This site poses a problem of mixed chemistry: its helices and loops set hydrophobic side chains among charged and polar ones, so a binder must cover the former without stranding the latter. The target is a DUF2188 domain-containing protein from Devosia, possibly just one domain of it, and the binder is an antibody Fv. Every structure and binding effect here comes from computer prediction rather than measurement.

Target: MTTQDQAFYSSENGDQWLLVGRGTEHAKVRHQPNASSGGQVRDVALKDFLSREQNTPQGVALRHLMDDEAEEPRSGRP

Starting antibody: VH: QVQLQQSGPGLVKPSGTLSLTCAVSGASIISLFSWSWVRQSPGRGLEWIGGIYDGEIIIYSPSLKSRVTMSVDQPKNQFSLHLTSVTAADTAVYYCARLATNSGYWGQGTLVTVSS VL: DIQLTQSPSSLSVSVGDRVTITCRASQAIYDLLAWYQQKPGKAPKLLLYAADKLESGVPSRFSGSGSGTDFTLTISSLQPEDFATYYCQHAGATVFFGGGTKVEIK

The predicted pose of the binder on its target:
């Protein structure tokens, strides 16, 4: 685990997306399912997330975070 | 305030390599912003070439990916563009820029002409 | 890839006219749409971001609207300094520009 986890989006059902390892070559986006759902945590390299998911609610939320603003994770829908 | 200063030659021979550098002051290039190269020609308008994110992640335009390399010099706070195998179609004004959802800072522009 | 279709490609107008420029994205881009103004020999200048938010120092005669795929830039009463080319931009991780709209004096 890196020392910097930054949640940037939460869906309506409580799933979270976090930016992990920012500033390193191992930077990634973590999808953390709602704990009560029993789903598995999944990681995607930041490069792949930026290029492949930019037109999703979580992708839009990350793009806004990239303005260097300290914001609470976005809820629900874009 | 953020300033972007471009340098590099304005004349390149066909089949050669176009090389430009952008020096940044007033902000660190190790940031989540898109530190980008953009070019503009009368026939194609504004065309994004690629961007550097978080100091190390590089994403290229699909149309230029096979010929373009971008790099970062973190100690000098600079980033660079190399475009290989140039033809007359690569003649354009080249800009470096910091692009965000809510801001855009641009270098002064460099006309690069591809000519014998 | 996102394609941005901008229309019209040019306008011939007079000072005081209301100007409307449209930009259509090939797929939903939410609020990640910016508008730039460019004058000859100069770098593009940001006017609006997030579809409808004015950049600092931009006159209130400029406004933007839209979300999803269809976006509009409006100049409510054109001024002499507004003759320029206008571009929409998808402000995603991959960046795309519209083809531009040249606003010329009639």
């Amino acid at each position: 685990m890196t020392t910097q986890d930054q949640a940037f989006y939460s869906s309506e059902n409580g799933d979270q997306w976090l930016l992990v390892g920012r500033g390193t070559e191992h930077a990634k986006v973590r999808h953390q399912p709602n704990a009560s759902s029993g789903g598995q945590v999944r990681d995607v390299a930041l490069k792949d997330f930026l290029s492949r998911e930019q037109n999703t609610p979580q992708g839009v939320a990350l793009r806004h975070l990239m303005d260097d603003e300290a914001e609470e994770p976005r809820s629900g829908r874009p | 305030q953020v300033q972007l200063q471009q340098s590099g030659p304005g004349l390149v021979k066909p089949s050669g390599t176009l090389s430009l550098t952008c020096a940044v002051s007033g902000a660190s290039i190790i940031s989540l912003f898109s530190w980008s190269w953009v070019r503009q020609s009368p026939g194609r308008g504004l065309e994004w070439i690629g961007g550097i994110y978080d100091g190390e992640i590089i994403i290229y335009s699909p149309s230029l990916k096979s010929r373009v390399t971008m790099s970062v010099d973190q100690p000098k706070n600079q980033f660079s563009l190399h475009l290989t195998s140039v033809t007359a179609a690569d003649t354009a004004v080249y800009y470096c820029a910091r692009l965000a959802t809510n801001s855009g800072y641009w270098g002064q522009g460099t006309l690069v002409t591809v000519s014998s | 890839d996102i394609q941005l279709t901008q229309s019209p490609s040019s306008l011939s107008v007079s000072v005081g006219d209301r100007v409307t420029i449209t930009c259509r994205a090939s797929q939903a881009i939410y609020d990640l749409l910016a508008w730039y103004q460019q004058k000859p020999g100069k770098a593009p200048k940001l006017l609006l971001y997030a579809a409808d938010k004015l950049e600092s120092g931009v006159p209130s005669r400029f406004s933007g609207s839209g979300s999803g795929t269809d976006f509009t830039l409006t100049i409510s009463s054109l001024q002499p300094e507004d003759f320029a080319t206008y571009y929409c931009q998808h402000a995603g991780a991959t960046v795309f520009f519209g083809g531009g709209t040249k606003v010329e004096i009639k």

Numbering is sequential along each chain. Each design is compared with the parent sequence, the best so far.

## Design 1

Q: Heavy Leu32 rests on target Arg22 and Met66, and light Thr94 hydrogen-bonds to target Gln54 through backbone and side chain. Can heavy L32M with light T94N be regarded as beneficial?

A: No, the pair is predicted to be detrimental. Met32 keeps the same partners, but Asn94 loses both bonds, which may explain the decline.

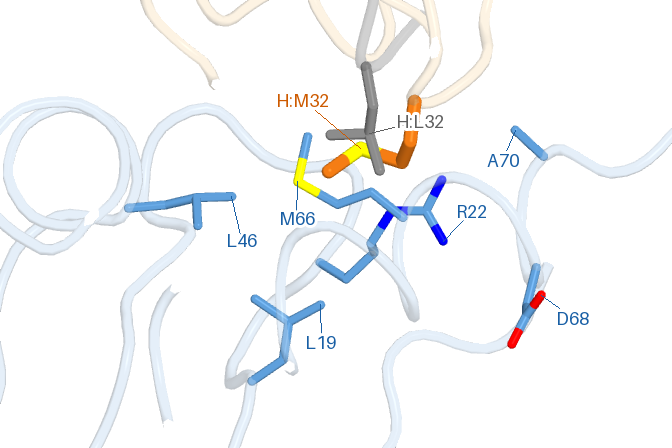
Heavy L32M near target Arg22 and Met66, with the old side chain gray, the new one orange and target residues blue. Dashes in these pictures mark polar contacts in a single prediction; the description keeps to bonds found in a majority of the models.

## Design 2

Q: The backbone of heavy Ile58 bonds to target Lys47. Light Ala93 touches target Leu50 and, like Thr94, bonds to target Gln54. Is binding better after heavy I58T, light A93V and light T94N, or not?

A: It's predicted to be worse. Thr58 and Val93 retain their backbone bonds, while Asn94 again only grazes Gln54, making it the likeliest cause.

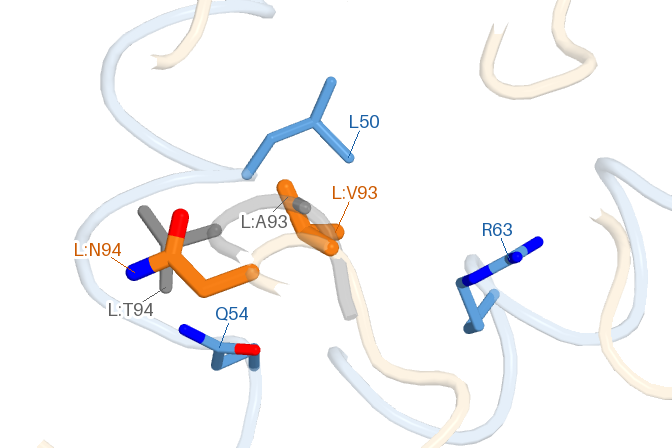
Light A93V and T94N with target Leu50, Gln54 and Arg63.

## Design 3

Q: Heavy Ser31 has no lasting contact, while heavy Ile57 lies against target Leu46 and Lys47. Should heavy S31A and I57G go into affinity maturation?

A: No; they seem to undermine predicted binding severely. No reliable pose emerges, but glycine plausibly leaves a hydrophobic patch uncovered.

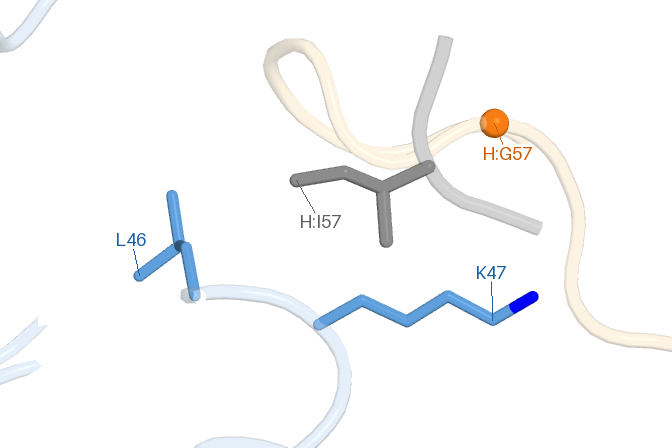
Heavy I57G beside target Leu46 and Lys47.

## Design 4

Q: Heavy Ile59 covers target Leu50, light Tyr30 spans target Asn55, Thr56 and Val60, and light Gly92 brushes target Gln54 and Arg63. What's the outcome of heavy I59P with light Y30K and G92S?

A: A large predicted reduction, with the pose uncertain. Proline could distort the heavy loop, and lysine lacks tyrosine's flat surface, though the effects cannot be separated.

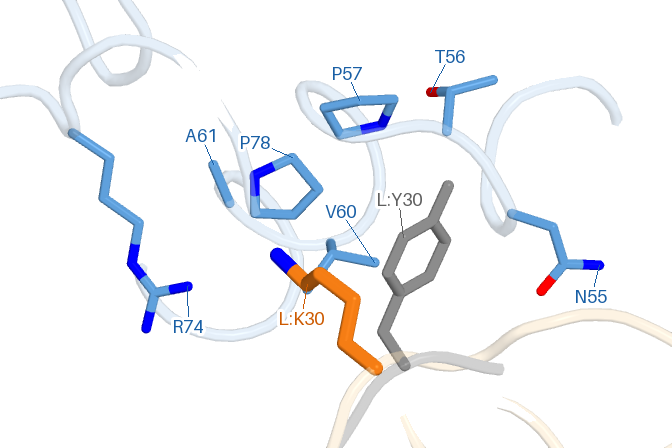
Light Y30K, laid onto the earlier design's pose, near target Asn55, Thr56 and Val60.

## Design 5

Q: Heavy Phe33 leans on target Met66 and Asp67, and light Gly92 sits by target Arg63. Could heavy F33N with light G92K weaken the interaction?

A: Yes, the prediction is weaker binding. Without a dependable pose, lost ring packing and a positive charge near Arg63 are only possible explanations.

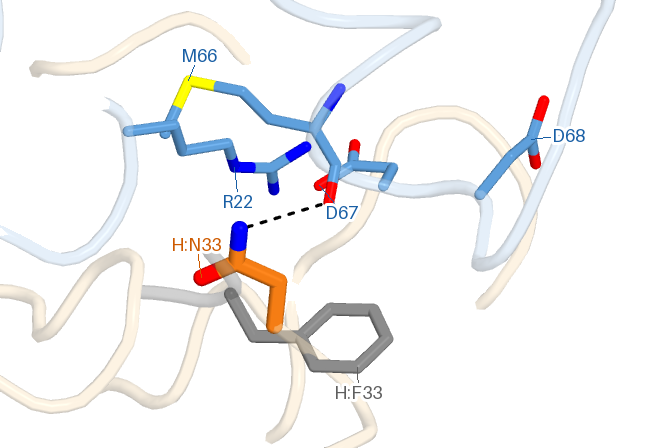
Heavy F33N near target Met66 and Asp67.

## Design 6

Q: Heavy Ile59 contacts target Leu50, and the backbone of light Ala91 bonds to target Arg63. How would you describe the impact of heavy I59Q with light A91H?

A: Strongly negative, by prediction, and the complex cannot be placed with confidence. Glutamine may be too polar for Leu50, or histidine too bulky for its position.

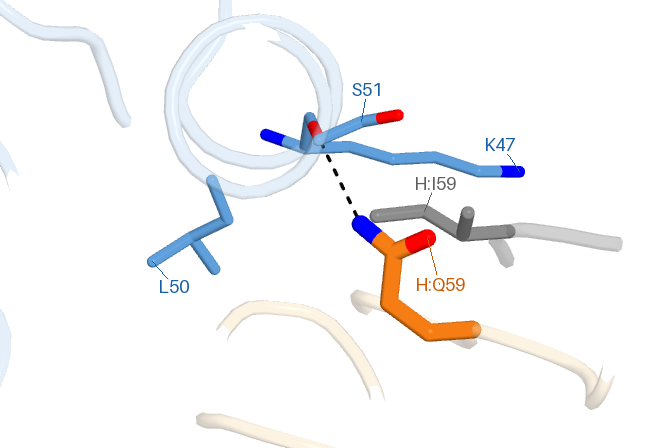
Heavy I59Q with target Lys47, Leu50 and Ser51.

## Design 7

Q: Heavy Tyr53 meets target Leu50 and Met66, while light Gly92 skims target Gln54 and Arg63. Can heavy Y53F with light G92S be considered beneficial?

A: No, they are predicted to be highly detrimental, and no clear pose shows why. Both edits are small, but every replacement of Gly92 so far accompanies a decline, hinting that this loop needs glycine's flexibility.

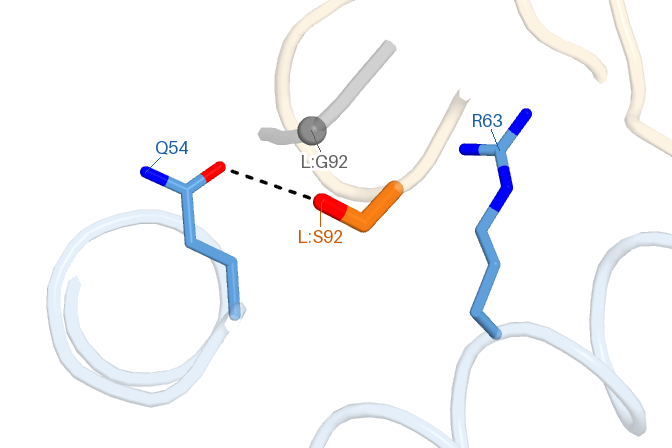
Light G92S beside target Gln54 and Arg63.

## Design 8

Q: Heavy Thr101 touches target Arg63 and bonds to target Asp67. Light Tyr30 covers target Asn55, Thr56 and Val60, and light Thr94 holds target Gln54. Is binding better after heavy T101V, light Y30N and light T94S?

A: No, modelled binding is worse. Val101, lacking a hydroxyl, keeps only its backbone bond to Asp67, and Ser94 loses its hold on Gln54. Asn30's new bond to the Asn55 backbone apparently cannot compensate.

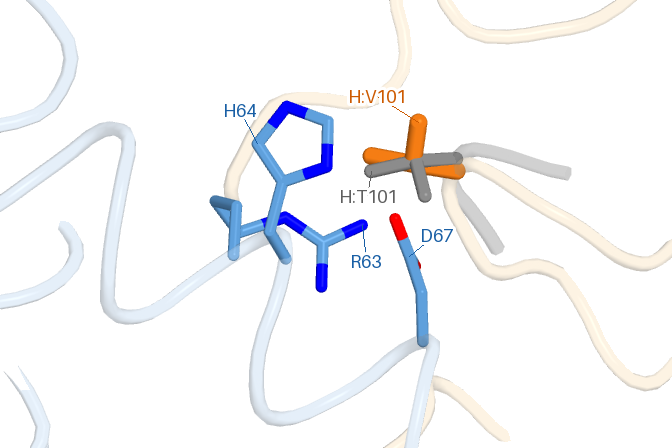
Heavy T101V with target Arg63, His64 and Asp67.

## Design 9

Q: Heavy Leu32 and Phe33 share target Met66 and touch target Arg22 and Asp67 respectively, while light Thr94 bonds to target Gln54. Should heavy L32G, heavy F33H and light T94I go into affinity maturation?

A: Yes; they are predicted to boost binding, and this becomes the parent sequence. His33 now meets target Ala70, which Gly32 grazes, and heavy Thr101 gains a bond to target His64. Ile94 touches target Ser51 and keeps the backbone bond to Gln54, perhaps because it branches near the backbone as threonine does. No single edit can be credited.

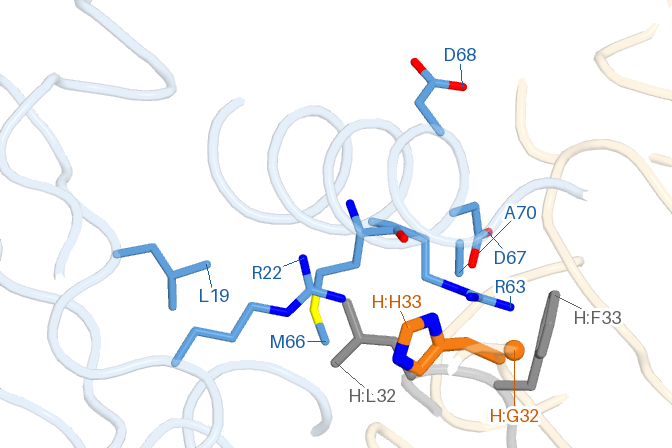
Heavy F33H and L32G near target Arg22, Met66, Asp67 and Ala70.

## Design 10

Q: Heavy Gly32 just reaches target Ala70, and light Asp31 hydrogen-bonds to target His64. What's the outcome of heavy G32L with light D31M?

A: A large computed reduction. Leu32 packs against target Arg22, Leu65, Met66 and Glu69, but Met31 finds no partner, and heavy Thr101 also releases His64. Those polar bonds may be worth more than the added packing.

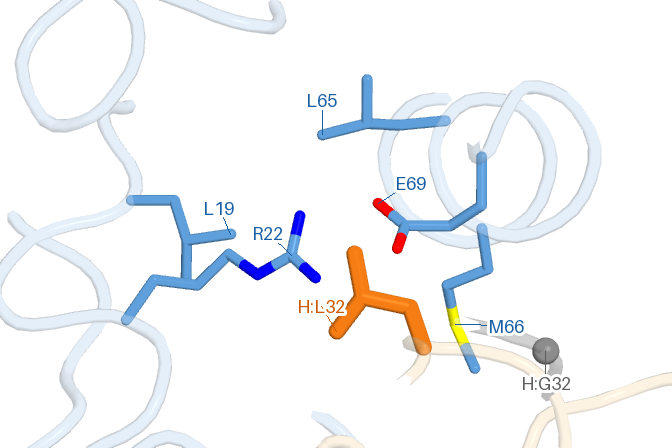
Heavy G32L, with the old binder laid onto the new pose, near target Arg22, Leu65, Met66 and Glu69.

## Design 11

Q: Heavy Ser31 brushes target Ala70 and Glu72, and light Tyr30 lies across target Asn55, Thr56, Pro57 and Val60. Could heavy S31L with light Y30W weaken the interaction?

A: Unlikely; it is expected to stay similar, so the parent sequence stands. Leu31 touches Ala70, while Trp30 covers much the same patch and bonds to the Asn55 backbone. Either aromatic ring seems to serve.

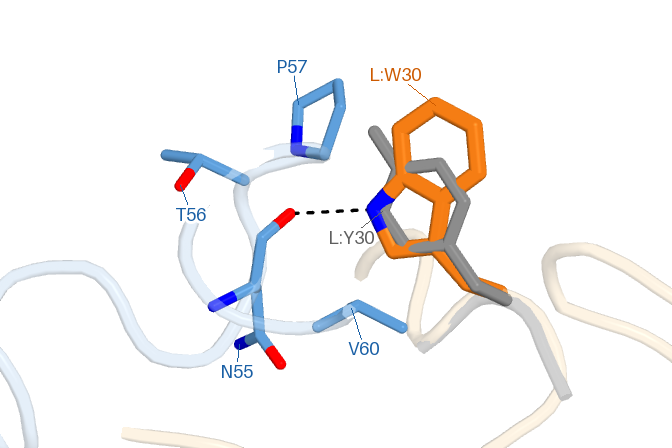
Light Y30W with target Asn55, Thr56, Pro57 and Val60.

## Design 12

Q: Heavy Leu99 and Tyr105 make glancing contact with target Arg63 and Arg74 respectively. How would you describe the impact of heavy L99W and Y105S?

A: Very negative in the prediction, with no trustworthy pose. Such slight contacts don't explain it; these residues may instead support the shape of CDR-H3.

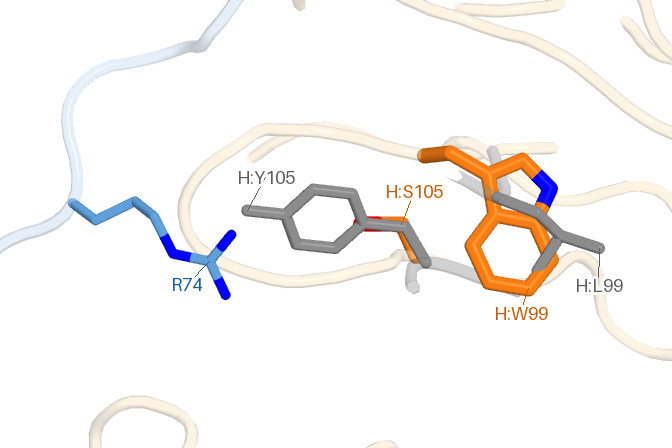
Heavy L99W and Y105S, laid onto the earlier design's pose, with target Arg74.

## Design 13

Q: Heavy Thr101 bonds to target His64 and Asp67, light Gly92 borders target Gln54 and Arg63, and light Ala93 engages target Leu50 and Gln54. Can heavy T101D with light G92Q and A93H be regarded as beneficial?

A: No, they are predicted to be severely detrimental, leaving the pose unresolved. Asp101 would probably repel Asp67, and the larger light-chain residues may crowd their loop.

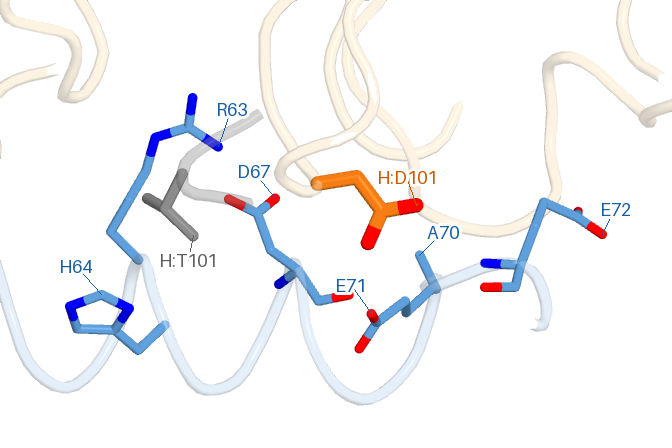
Heavy T101D, laid onto the earlier design's pose, near target Arg63, His64 and Asp67.

## Design 14

Q: Heavy Gly26 and Ser28 scarcely reach target Glu72. Is binding better after heavy G26F and S28K, or not?

A: Not better; it's predicted to be about unchanged, and the edits are dropped. Neither new residue makes steady contact, probably because both lie outside the main interface.

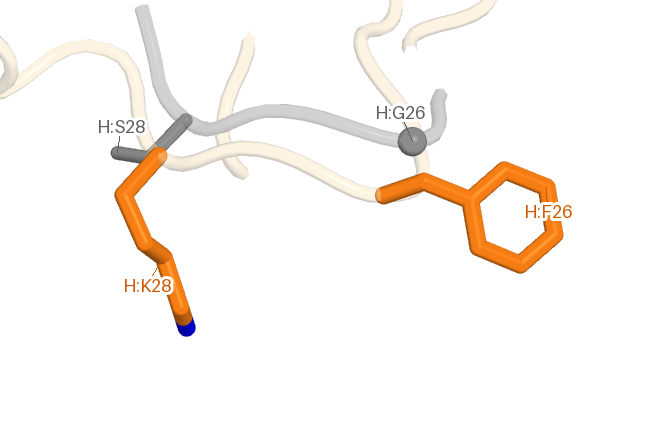
Heavy S28K and G26F, with no target residue close enough to draw.

## Design 15

Q: Heavy Asp54 forms a salt bridge with target Arg22, light Tyr30 covers target Asn55, Thr56, Pro57 and Val60, and light Tyr49 has no steady partner. Should heavy D54Q with light Y30I and Y49W enter affinity maturation?

A: No; they sharply undermine modelled binding. Neutral Gln54 on the heavy chain trades the salt bridge for contact with target Met66, and Ile30 retains only Pro57 and Val60. Trp49 stays unengaged, so the first two losses are the likelier causes.

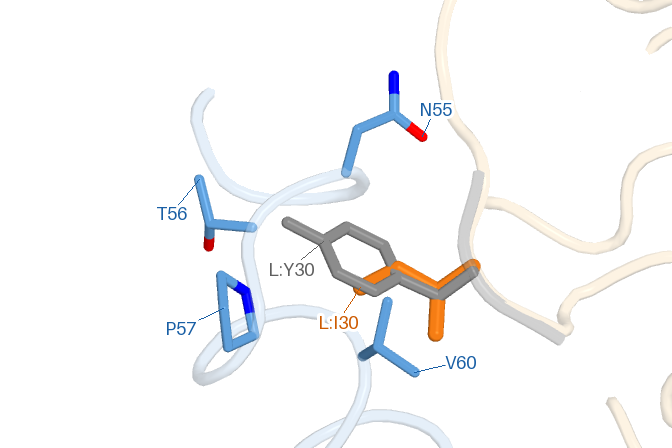
Light Y30I with target Asn55, Thr56, Pro57 and Val60.

## Design 16

Q: Heavy Asp54 pairs with target Arg22, light Gly92 skirts target Gln54 and Arg63, and light Ile94 engages target Ser51 and Gln54. What's the outcome of heavy D54L with light G92L and I94F?

A: A steep predicted reduction. Leu92 adds packing on target Gln54, Gly59 and Arg63, but the salt bridge disappears, as do the position 94 backbone bond and heavy Thr101's bond to target His64. Extra hydrophobic bulk seems a poor substitute.

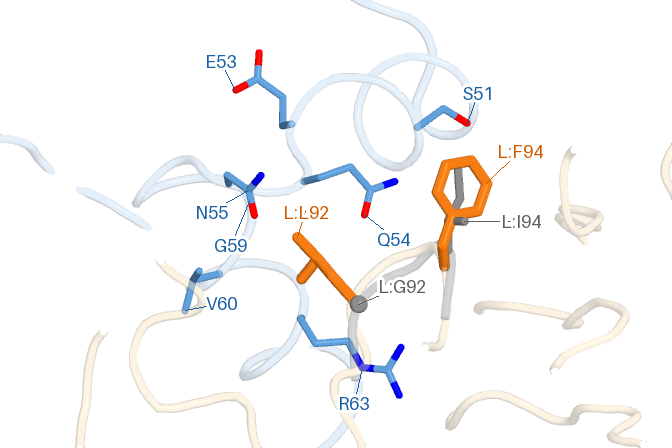
Light G92L and I94F near target Ser51, Gln54, Gly59 and Arg63.

## Design 17

Q: Neither heavy Gly104 nor light Glu55 touches the target steadily. Could heavy G104A with light E55Q weaken the interaction?

A: Unlikely; they are predicted to strengthen it, giving a new parent sequence. Neither new residue makes steady contact, so contacts don't explain the gain. Alanine might stiffen CDR-H3, but that is conjecture.

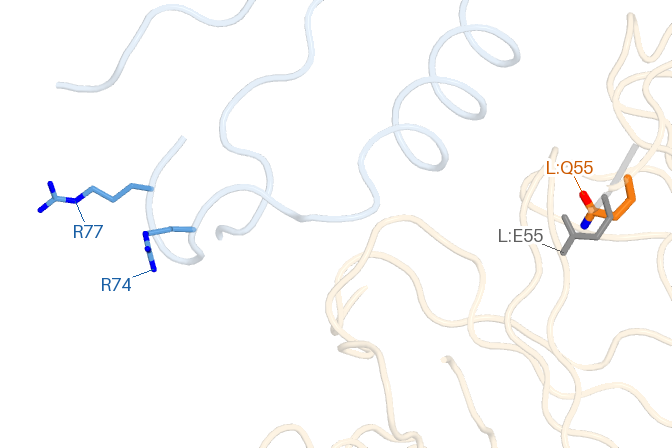
Light E55Q with target Arg74 and Arg77.

## Design 18

Q: Heavy Ser34 and light Ala91 graze target Arg63, and heavy Asp54 bridges to target Arg22. How would you describe the impact of heavy S34N and D54T with light A91G?

A: Strongly negative, according to the prediction. Asn34 still grazes Arg63 and Gly91 bonds to it, but Thr54 cannot form the salt bridge, and heavy Ile59 leaves target Leu50. Every replacement of Asp54 accompanies a large decline, which implicates its charge without isolating it.

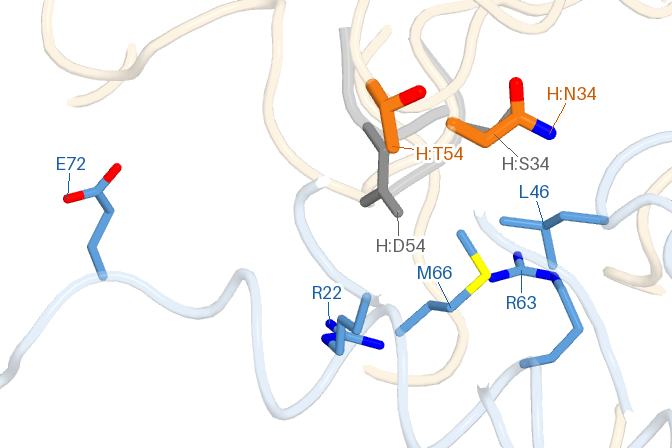
Heavy D54T and S34N near target Arg22, Arg63 and Met66.

## What the target wants

Design 17 is the best overall, carrying heavy L32G, F33H and G104A with light T94I and E55Q. Its predicted binding is far better than the starting antibody's, and its modelled interface is moderately confident.

Final antibody: VH: QVQLQQSGPGLVKPSGTLSLTCAVSGASIISGHSWSWVRQSPGRGLEWIGGIYDGEIIIYSPSLKSRVTMSVDQPKNQFSLHLTSVTAADTAVYYCARLATNSAYWGQGTLVTVSS VL: DIQLTQSPSSLSVSVGDRVTITCRASQAIYDLLAWYQQKPGKAPKLLLYAADKLQSGVPSRFSGSGSGTDFTLTISSLQPEDFATYYCQHAGAIVFFGGGTKVEIK

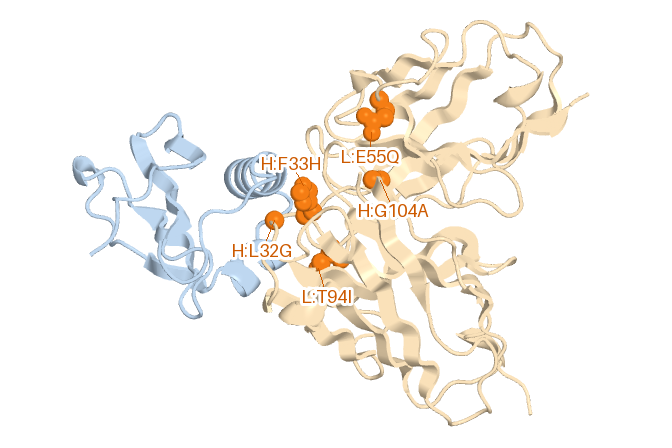
The final complex, with the target pale blue, the binder pale orange and side chains that differ from the start as orange spheres.

Because edits come in groups, each preference is an inference. The predictions favor polar anchors: heavy Asp54 against target Arg22, the hydroxyl of heavy Thr101 by target His64 and Asp67, and light Asp31 at His64. They favor hydrophobic heavy Ile57 and Ile59 over target Leu46, Lys47 and Leu50, and an aromatic ring at light 30 across the target's Asn55 to Val60 patch. Heavy Gly32 with His33 suits the region around target Ala70, while light Ala93 and a branched Ile94 or Thr94 maintain backbone bonds to target Gln54.

The predictions argue against neutralizing heavy Asp54, placing an acid opposite target Asp67, replacing light Gly92, or giving up polar bonds for more packing.